The surface covered by this binder lies at one end of a pentapeptide repeat family protein from Microcystis, a fold in which short repeats stack into a coiled, roughly four-sided column. The site is made of loops: residues 1 to 21 of the target, joined by G38 and L40. Leucines give it greasy patches, D5, E12 and E17 carry negative charge, K7 and K18 carry positive charge, and stretches of backbone lie open to hydrogen bonding. The binder is a nanobody, numbered here sequentially along its chain rather than by an antibody scheme. All structures and binding effects below were calculated, not observed in an experiment.

Target sequence: MLPADLKGANLEGANLEKVYLCGADLQGANLQGANLEGALIDGANLTGANLSHSILKNSRLIAANFQGANLKYANLENALVDHANLGYIN

Starting nanobody: EVQLVESGGGLVQPGGSLRLSCVGSGRTFDIIVTGWYRQAPGQEPEFLARIDWKGSTYYADSVKGRFTISRDLAKSTVYLQMDYLKPEDTAVYYCNALASGFRGNAWGQGTQVTVSS

The two are predicted to dock like this:
Amino acid sequence: MLPADLKGANLEGANLEKVYLCGADLQGANLQGANLEGALIDGANLTGANLSHSILKNSRLIAANFQGANLKYANLENALVDHANLGYIN
Amino acid sequence: EVQLVESGGGLVQPGGSLRLSCVGSGRTFDIIVTGWYRQAPGQEPEFLARIDWKGSTYYADSVKGRFTISRDLAKSTVYLQMDYLKPEDTAVYYCNALASGFRGNAWGQGTQVTVSS
């Protein structure tokens, strides 16, 4: 499966519920307020992404890279974050 | 569900132009990002361009300045205008749509582009 290239994409407020984004390049993407409930995001590059106010409830984030990402007010209820890189997050 | 069909491929001389179309059907209002990719035999797939739901575009360095992505929302169609084509542009070209839901990553069947003198 080819991973999506979404570097710098403007996804503010987007409905990404249950989307398949495993391995995707989301570096620097604007995901402020996006609905990612139930999304599959394992191994994705979210370095520097803005996920503030996003909904990540029940998502899968195994080994995802959140270095420098903004997660302020994000809802991570029941998210699977094993091995995720959470350095320097907000 | 979203279904995608590419068209507009064909044989073209080096330096020529083609416009590819990606026509969506089904739940096209759920589409957030549409992109173009290509794959030559024996090569890994290559991202080319994308357009998001707000109309912002992004291009791979390999095609920047030669390829232009655009859309016609009324026709649920995304285009790839390809100018100054080179033999190395020979590949099967695919469109992809990221949409919400379980099947939010739809692919077309591909259209062949052959650049040959």
């Amino acid at each position: 499966m080819l991973p999506a290239d979404l570097k710098g994409a403007n996804l503010e407020g987007a409905n990404l519920e249950k989307v398949y984004l495993c391995g995707a390049d989301l570096q620097g993407a604007n995901l402020q307020g996006a609905n990612l409930e139930g999304a599959l995001i394992d191994g994705a590059n979210l370095t520097g992404a803005n996920l503030s106010h996003s909904i990540l409830k029940n998502s899968r984030l195994i080994a995802a890279n959140f270095q420098g990402a903004n997660l302020k007010y994000a809802n991570l209820e029941n998210a699977l974050v094993d091995h995720a890189n959470l350095g320097y997050i907000n | 569900e979203v279904q995608l069909v590419e068209s507009g491929g064909g044989l073209v001389q080096p330096g020529g132009s083609l416009r590819l179309s990606c026509v969506g059907s089904g739940r096209t209002f759920d589409i957030i990002v549409t992109g173009w990719y290509r794959q030559a035999p024996g090569q890994e797939p290559e991202f080319l361009a994308r357009i998001d739901w707000k109309g912002s575009t992004y291009y791979a360095d390999s095609v920047k300045g030669r390829f232009t992505i655009s859309r016609d929302l009324a026709k649920s169609t995304v285009y790839l205008q390809m100018d100054y084509l080179k033999p190395e542009d020979t590949a099967v070209y695919y469109c992809n749509a990221l949409a919400s839901g379980f099947r939010g990553n739809a692919w077309g069947q591909g259209t062949q582009v052959t650049v040959s003198s």

The starting nanobody was the first parent sequence. The model could not place it on the target with confidence, so its contacts could not be read.

**Candidate 1: I32→F/L98→I**

This candidate changed I32 in CDR1 to the larger, aromatic F and L98 in CDR3 to its isomer I. It ranked lower than the parent sequence in the predictions, and neither mutation was kept. Neither version had a reliable placement, so the contacts cannot explain the drop or divide it between the two positions.

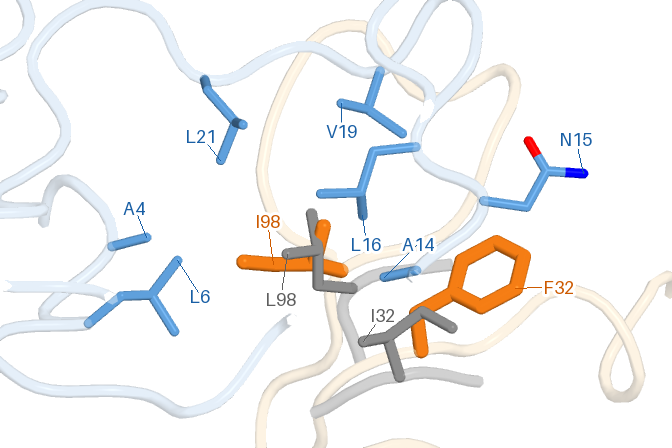
Close-up of I32→F and L98→I near target residues A4, L6, A14, N15, L16, V19 and L21, with old side chains in gray, new ones in orange and the target in blue. Here and below, any dashes link polar atoms that lie close in one sampled model; the description keeps to bonds found in a majority of the models.

**Candidate 2: G101→D**

Here G101, in the middle of CDR3, became D, which put a negative charge where there had been no side chain. The predicted rank was lower, and G101 stayed. Again no trustworthy placement existed before or after, so what D101 met on the target was left open.

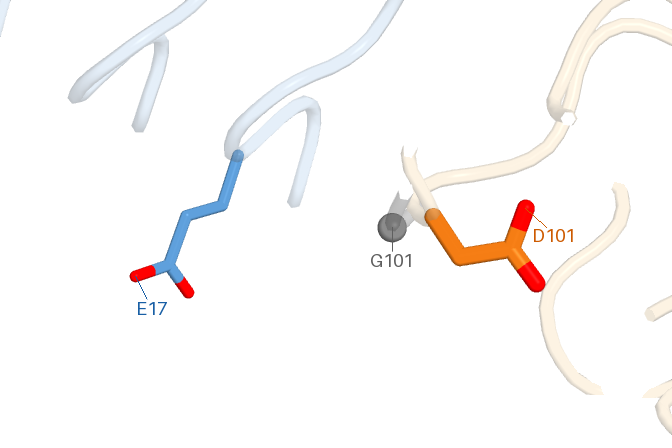
Close-up of G101→D near target residue E17.

**Candidate 3: G104→W**

The mutation replaced G104, further along CDR3, with W, the bulkiest side chain of all. This candidate also ranked lower by prediction, and the parent sequence was unchanged. With no dependable pose on either side, the contacts offered no reason. In general, exchanging G for W both fills space and makes the backbone less flexible.

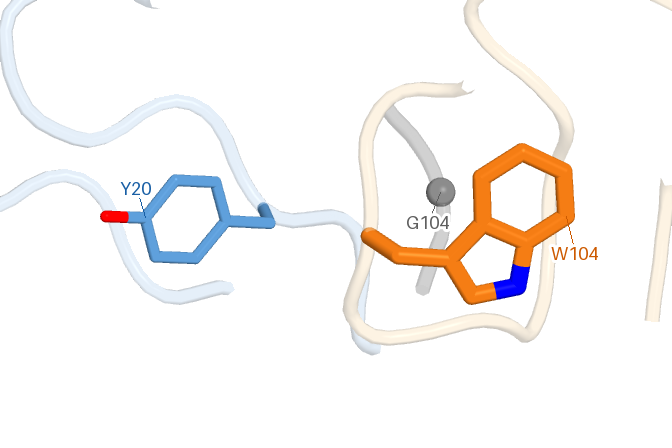
Close-up of G104→W near target residue Y20, with the earlier binder laid onto the new pose.

**Candidate 4: R50→F/D52→T**

Two charged CDR2 residues became uncharged: R50 was changed to F and D52 to T. The pair ranked lower in the predictions and was dropped. The poses were too uncertain to show which loss mattered, or whether both did.

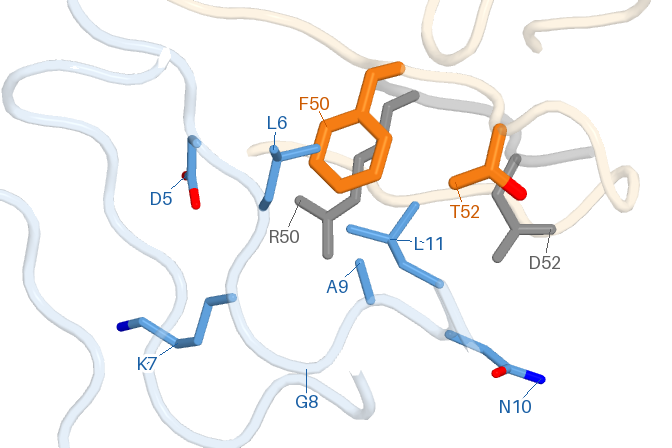
Close-up of R50→F and D52→T near target residues D5, L6, K7, G8, A9, N10 and L11.

**Candidate 5: G101→Y**

Position 101 changed again, this time from G to Y. The candidate was predicted to rank higher, and Y101 was carried forward into a new parent sequence. Contacts here could now be read: the side chain of Y101 hydrogen-bonded to the target's E17 and packed against E17 and K18, while its backbone bonded to the backbone of E17. A likely reason is that Y offers both a broad ring and a polar hydroxyl. The nearby E17 also suggests why D101 had ranked lower, since two negative charges repel.

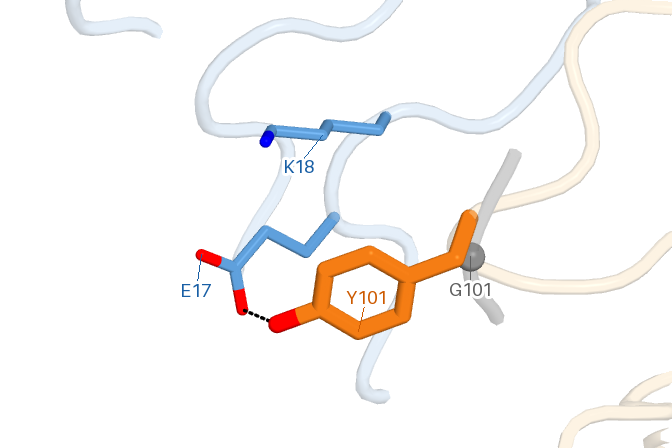
Close-up of G101→Y near target residues E17 and K18.

**Candidate 6: S100→W**

Next to Y101, the small S100 was replaced by W. The predicted rank fell far below that of the parent sequence, which kept S100. In the parent, S100 had sat against the target's L16; with W100, the confident placement was lost. The probable cause is size, as a large double ring had to fit where a very small side chain had been.

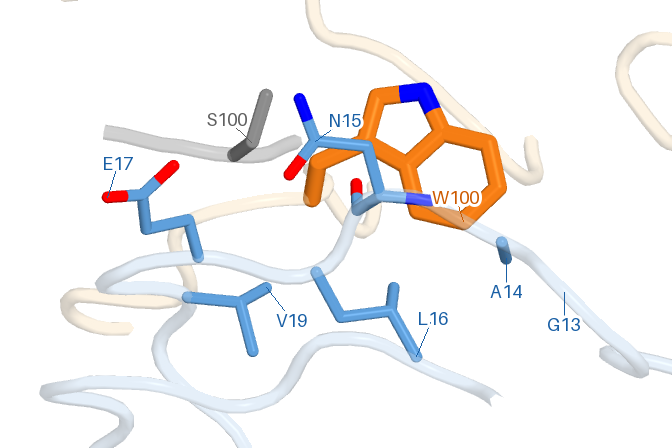
Close-up of S100→W near target residues G13, A14, N15, L16, E17 and V19, with the variant laid onto the earlier pose.

**Candidate 7: F29→S/R103→Y**

One mutation changed F29 in CDR1 to S, and the other changed R103 in CDR3 to Y. Together they ranked higher by prediction, and both were carried forward. Position 29 had no steady contact with the target in either version. R103 had rested on L40 alone, whereas Y103 lay against K18 and L40 and its side chain hydrogen-bonded to the backbone of G38. The neighboring F102 also gained a backbone-to-backbone bond with K18. The new contacts point to Y103, perhaps because its ring and hydroxyl could both be used, but F29→S was never tested alone.

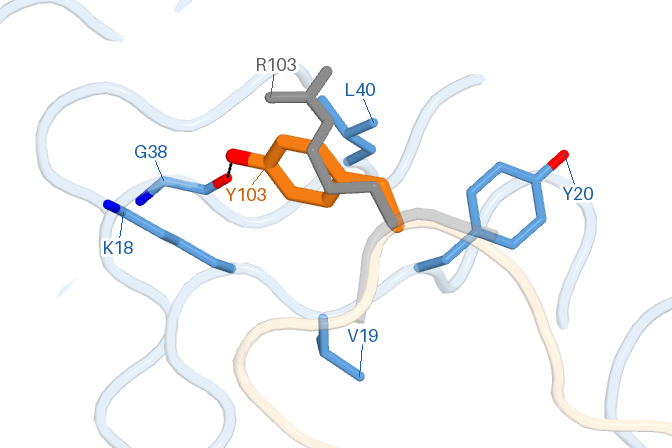
Close-up of R103→Y near target residues K18, V19, Y20, G38 and L40.

**Candidate 8: D52→E/N105→I**

In CDR2, D52 became E, which keeps the charge but is one carbon longer; in CDR3, the polar N105 became the greasy I. This candidate was predicted to rank higher, and both mutations joined the parent sequence. D52 had made only slight contact with N10, while E52 packed on A9 and hydrogen-bonded to the backbone of N10, possibly thanks to its extra length. At position 105, contact moved from M1 to Y20. Nearby, W53 exchanged L11 for G13. The gain cannot be divided between the two mutations.

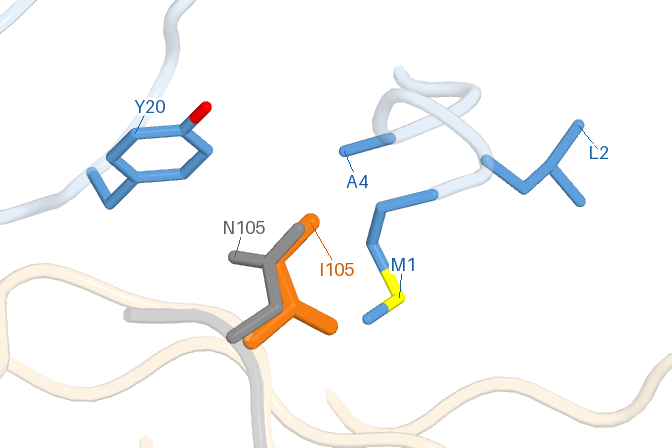
Close-up of N105→I near target residues M1, L2, A4 and Y20.

**Candidate 9: I105→L**

I105 was changed to L, an isomer of the same size and greasiness. The predicted rank was about the same, and the parent sequence kept I105. Many contacts shifted all the same. L105 sat on A4 instead of Y20, Y103 moved from K18 to Y20, and W53 gained L11, while Y101 lost a hydrogen bond to N15 and F102 lost its backbone bond with K18. The gains and losses may roughly have cancelled.

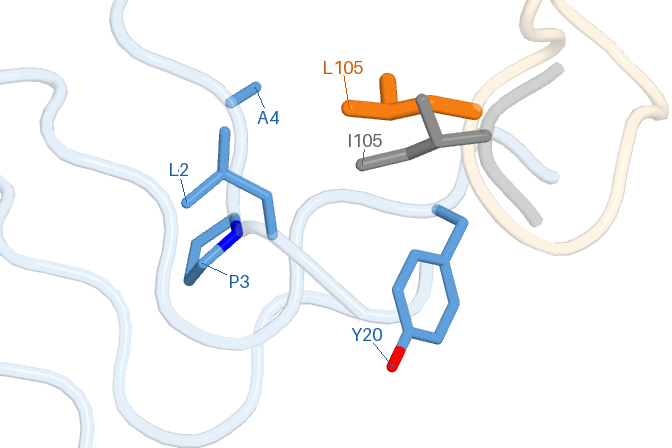
Close-up of I105→L near target residues L2, P3, A4 and Y20.

**Candidate 10: Y101→S/I105→P**

Two CDR3 residues changed: Y101 to the small S, and I105 to the rigid P. The candidate ranked far lower in the predictions, and neither mutation was kept. Y101 had hydrogen-bonded through its side chain to N15 and E17 and packed on E17 and K18; S101 retained only the backbone bond with E17. P105 still touched Y20 and added M1. Elsewhere, F102 lost its backbone bond with K18, and Y103 its bond to the backbone of G38. S is probably too small to replace what Y101 supplied, though P105 may have contributed to the fall.

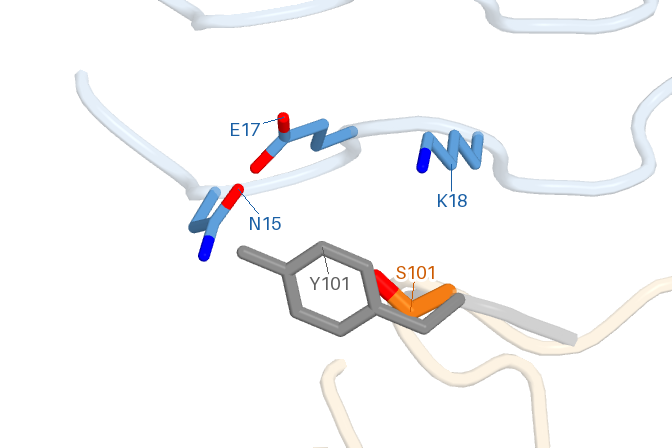
Close-up of Y101→S near target residues N15, E17 and K18.

**Candidate 11: A99→I**

A99, near the start of CDR3, was enlarged to I. By prediction this candidate ranked higher, and I99 entered the parent sequence. Its direct contact hardly explains the gain, since both A99 and I99 only grazed V19. The one recorded difference was at Y103, which now also packed on V19.

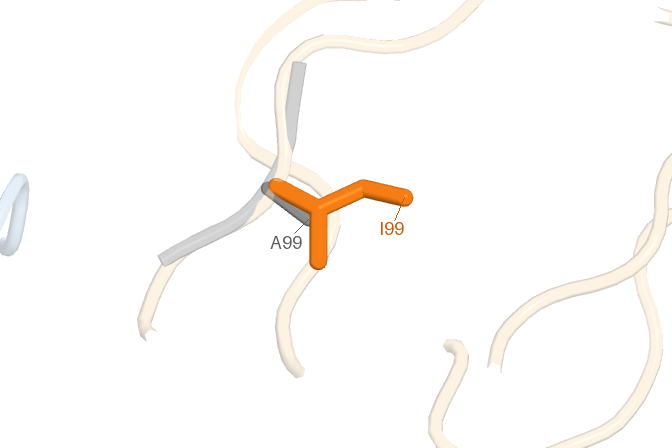
Close-up of A99→I, with no target residue close enough to be drawn.

**Candidate 12: R50→W**

R50 in CDR2 was replaced by W, this time with no second mutation. The predicted rank was far lower, and R50 stayed. In the parent sequence, R50 formed a salt bridge with D5, hydrogen-bonded to the backbone of D5 and K7, and packed on L6 and A9. With W50 there was no confident placement at all. The simplest inference is that an uncharged ring cannot replace a positive charge facing the acidic D5.

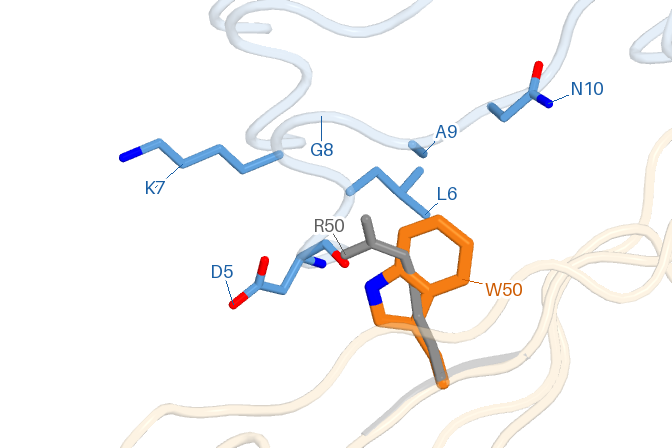
Close-up of R50→W near target residues D5, L6, K7, G8, A9 and N10, with the variant laid onto the earlier pose.

**Candidate 13: F102→Y**

F102 in CDR3 gained a hydroxyl by becoming Y. It was predicted to rank level with the parent sequence, which was left as it was. The contact recorded here, a backbone-to-backbone hydrogen bond with K18, was the same in both versions. That fits the result, because the added hydroxyl found no recorded partner.

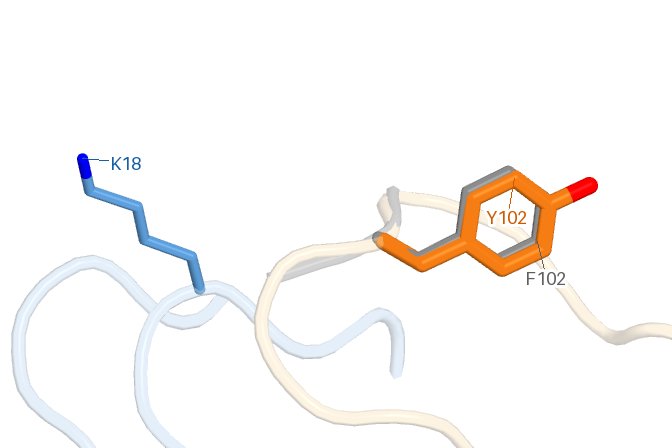
Close-up of F102→Y near target residue K18.

**Candidate 14: E52→D**

E52 was shortened to D, leaving the rest of the parent sequence alone. The predictions ranked this candidate lower, and E52 was retained. The packing on A9 and the hydrogen bond to the backbone of N10 gave way to slight contact with N10. Y37, in the framework, gained packing on D5, evidently without making up the difference. As the charge was unchanged, the shorter reach is the likely reason.

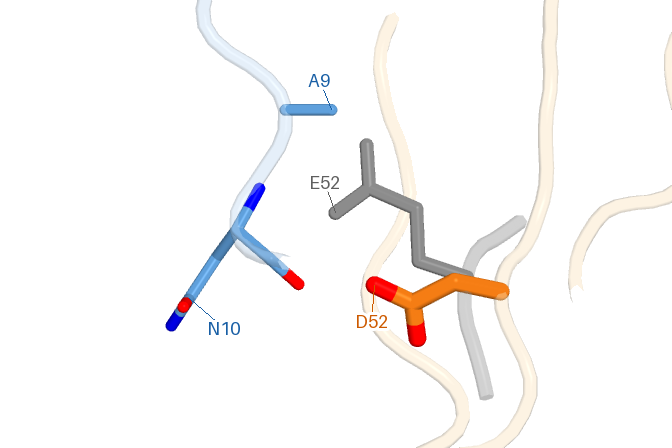
Close-up of E52→D near target residues A9 and N10.

**Candidate 15: K54→R/F102→H**

K54 in CDR2 became R, also positively charged, and F102 became H. The pair ranked lower by prediction, and both were set aside. K54 had hydrogen-bonded to the backbone of E12, but R54 only skimmed that residue. H102 kept the backbone bond with K18, while Y101 no longer packed on K18. The lost bond at position 54 may have counted, but the two mutations cannot be separated.

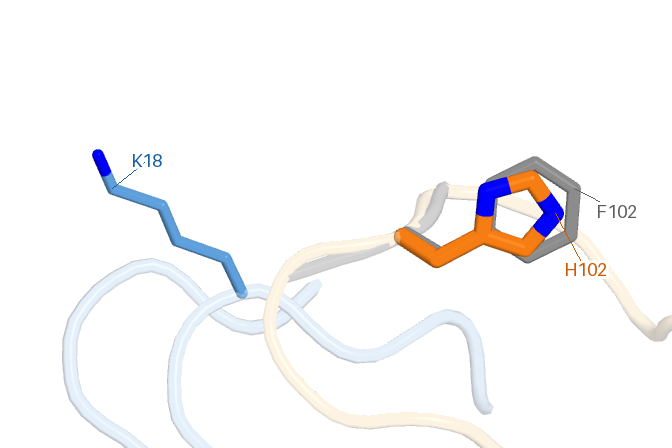
Close-up of F102→H near target residue K18.

**Candidate 16: R50→L/K54→R**

This candidate combined R50→L with K54→R, both in CDR2. It fell far below the parent sequence in predicted rank, and neither mutation was kept. The salt bridge and hydrogen bonds of R50, and the bond from K54 to the backbone of E12, could no longer be seen, since the confident pose had gone. L has no charge to offer D5, which agrees with the result for W50, although R54 was present too.

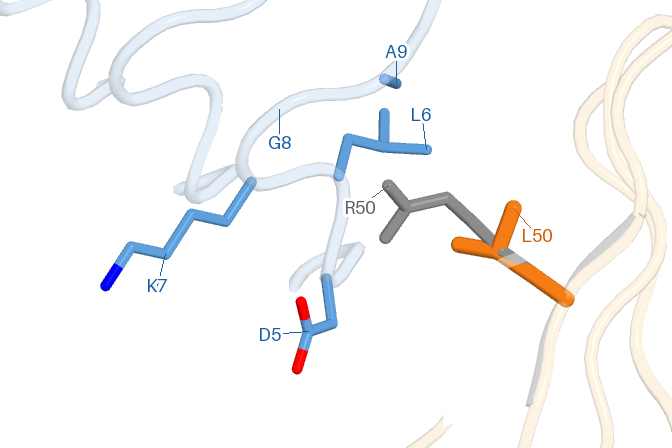
Close-up of R50→L near target residues D5, L6, K7, G8 and A9, with the variant laid onto the earlier pose.

**Candidate 17: Y103→F**

Y103 lost only its hydroxyl in becoming F. The predicted rank was nevertheless far lower, and Y103 stayed. In the parent sequence it had packed on K18, V19 and L40 and hydrogen-bonded to the backbone of G38; F103 kept L40 alone. The backbone bond between F102 and K18 disappeared as well. The hydroxyl, which F lacks, appears to have been important here.

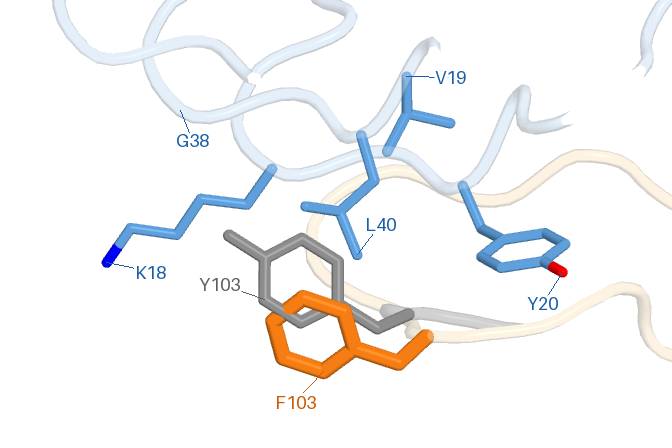
Close-up of Y103→F near target residues K18, V19, Y20, G38 and L40.

**Candidate 18: L98→V**

L98, at the start of CDR3, was trimmed to the slightly smaller V. Its predicted rank was essentially unchanged, and the parent sequence kept L98. V98 still packed on L21 but lost V19. F102 gained a backbone bond with Y20, while K54 lost its bond to the backbone of E12. Both side chains are greasy, which may be what this position chiefly requires.

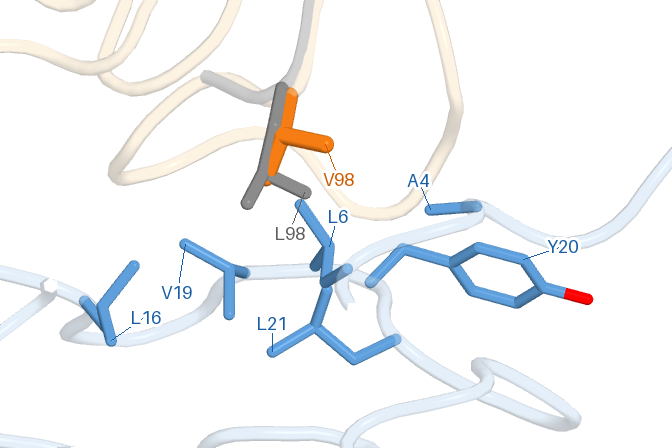
Close-up of L98→V near target residues A4, L6, L16, V19, Y20 and L21.

**Candidate 19: F102→M**

F102 was changed once more, to the flexible, non-aromatic M. This candidate ranked lower in the predictions, and F102 remained. The backbone bond with K18 was replaced by faint contact with K18, V19 and Y20, and I105 no longer packed on Y20. These losses may explain the drop, but only in part: candidate 9 had lost the same two contacts and held its rank.

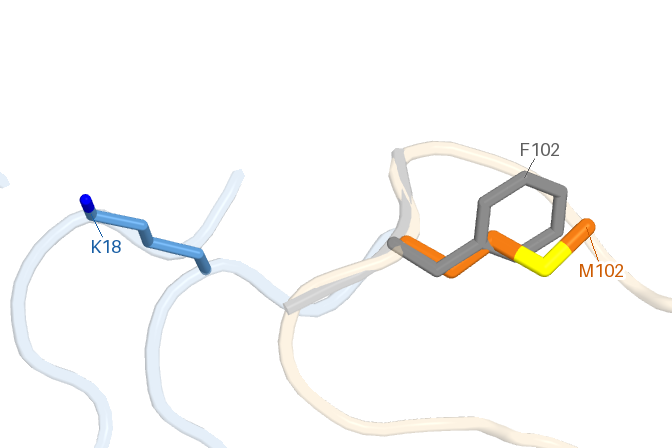
Close-up of F102→M near target residue K18.

**The best design and what the target wants**

The best design was the parent sequence left standing after candidate 19. It carried F29→S, D52→E, A99→I, G101→Y, R103→Y and N105→I, ranked far above the starting nanobody, and had a confident predicted interface.

Final nanobody: EVQLVESGGGLVQPGGSLRLSCVGSGRTSDIIVTGWYRQAPGQEPEFLARIEWKGSTYYADSVKGRFTISRDLAKSTVYLQMDYLKPEDTAVYYCNALISYFYGIAWGQGTQVTVSS

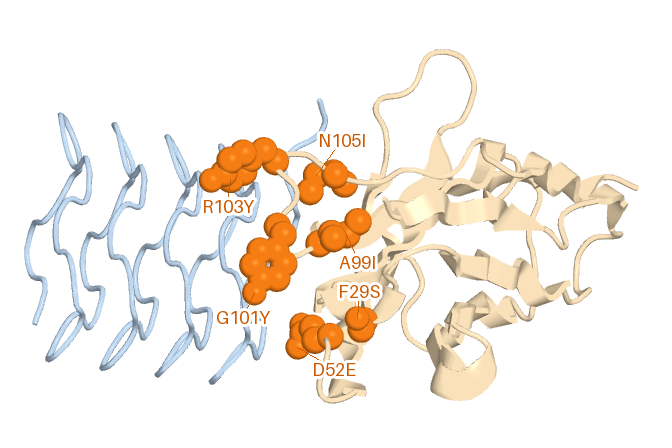
The whole final complex, with the target in pale blue, the binder in pale orange and the side chains that differ from the start as orange spheres.

The predictions favored a binder that met this surface with a few specific polar contacts set among greasy ones. Position 50 called for R, whose positive charge faced D5; F, W and L all ranked lower, and W did so on its own. Position 52 favored E over the shorter D, as its side chain reached the backbone of N10. K54 bonded to the backbone of E12, but R was tried there only alongside other mutations, so its cost is unsettled.

In CDR3, position 101 favored Y, which met E17 and K18, over G or the negatively charged D. Position 103 wanted Y with its hydroxyl intact, next to G38 and L40. S100 was best left small; in the final model its side chain also bonded to the backbone of N15. Position 102 accepted F or Y but not M, while H remains uncertain because it came with K54→R. Greasy side chains suited positions 98 and 105: V matched L at 98, and L matched I at 105. I99 helped for reasons the contacts do not make clear, and the value of F29→S is unknown.

What the predictions advised against was bulk at positions 100 and 104, negative charge at 101 beside E17, and the loss of positive charge at 50 or of the hydroxyl at 103.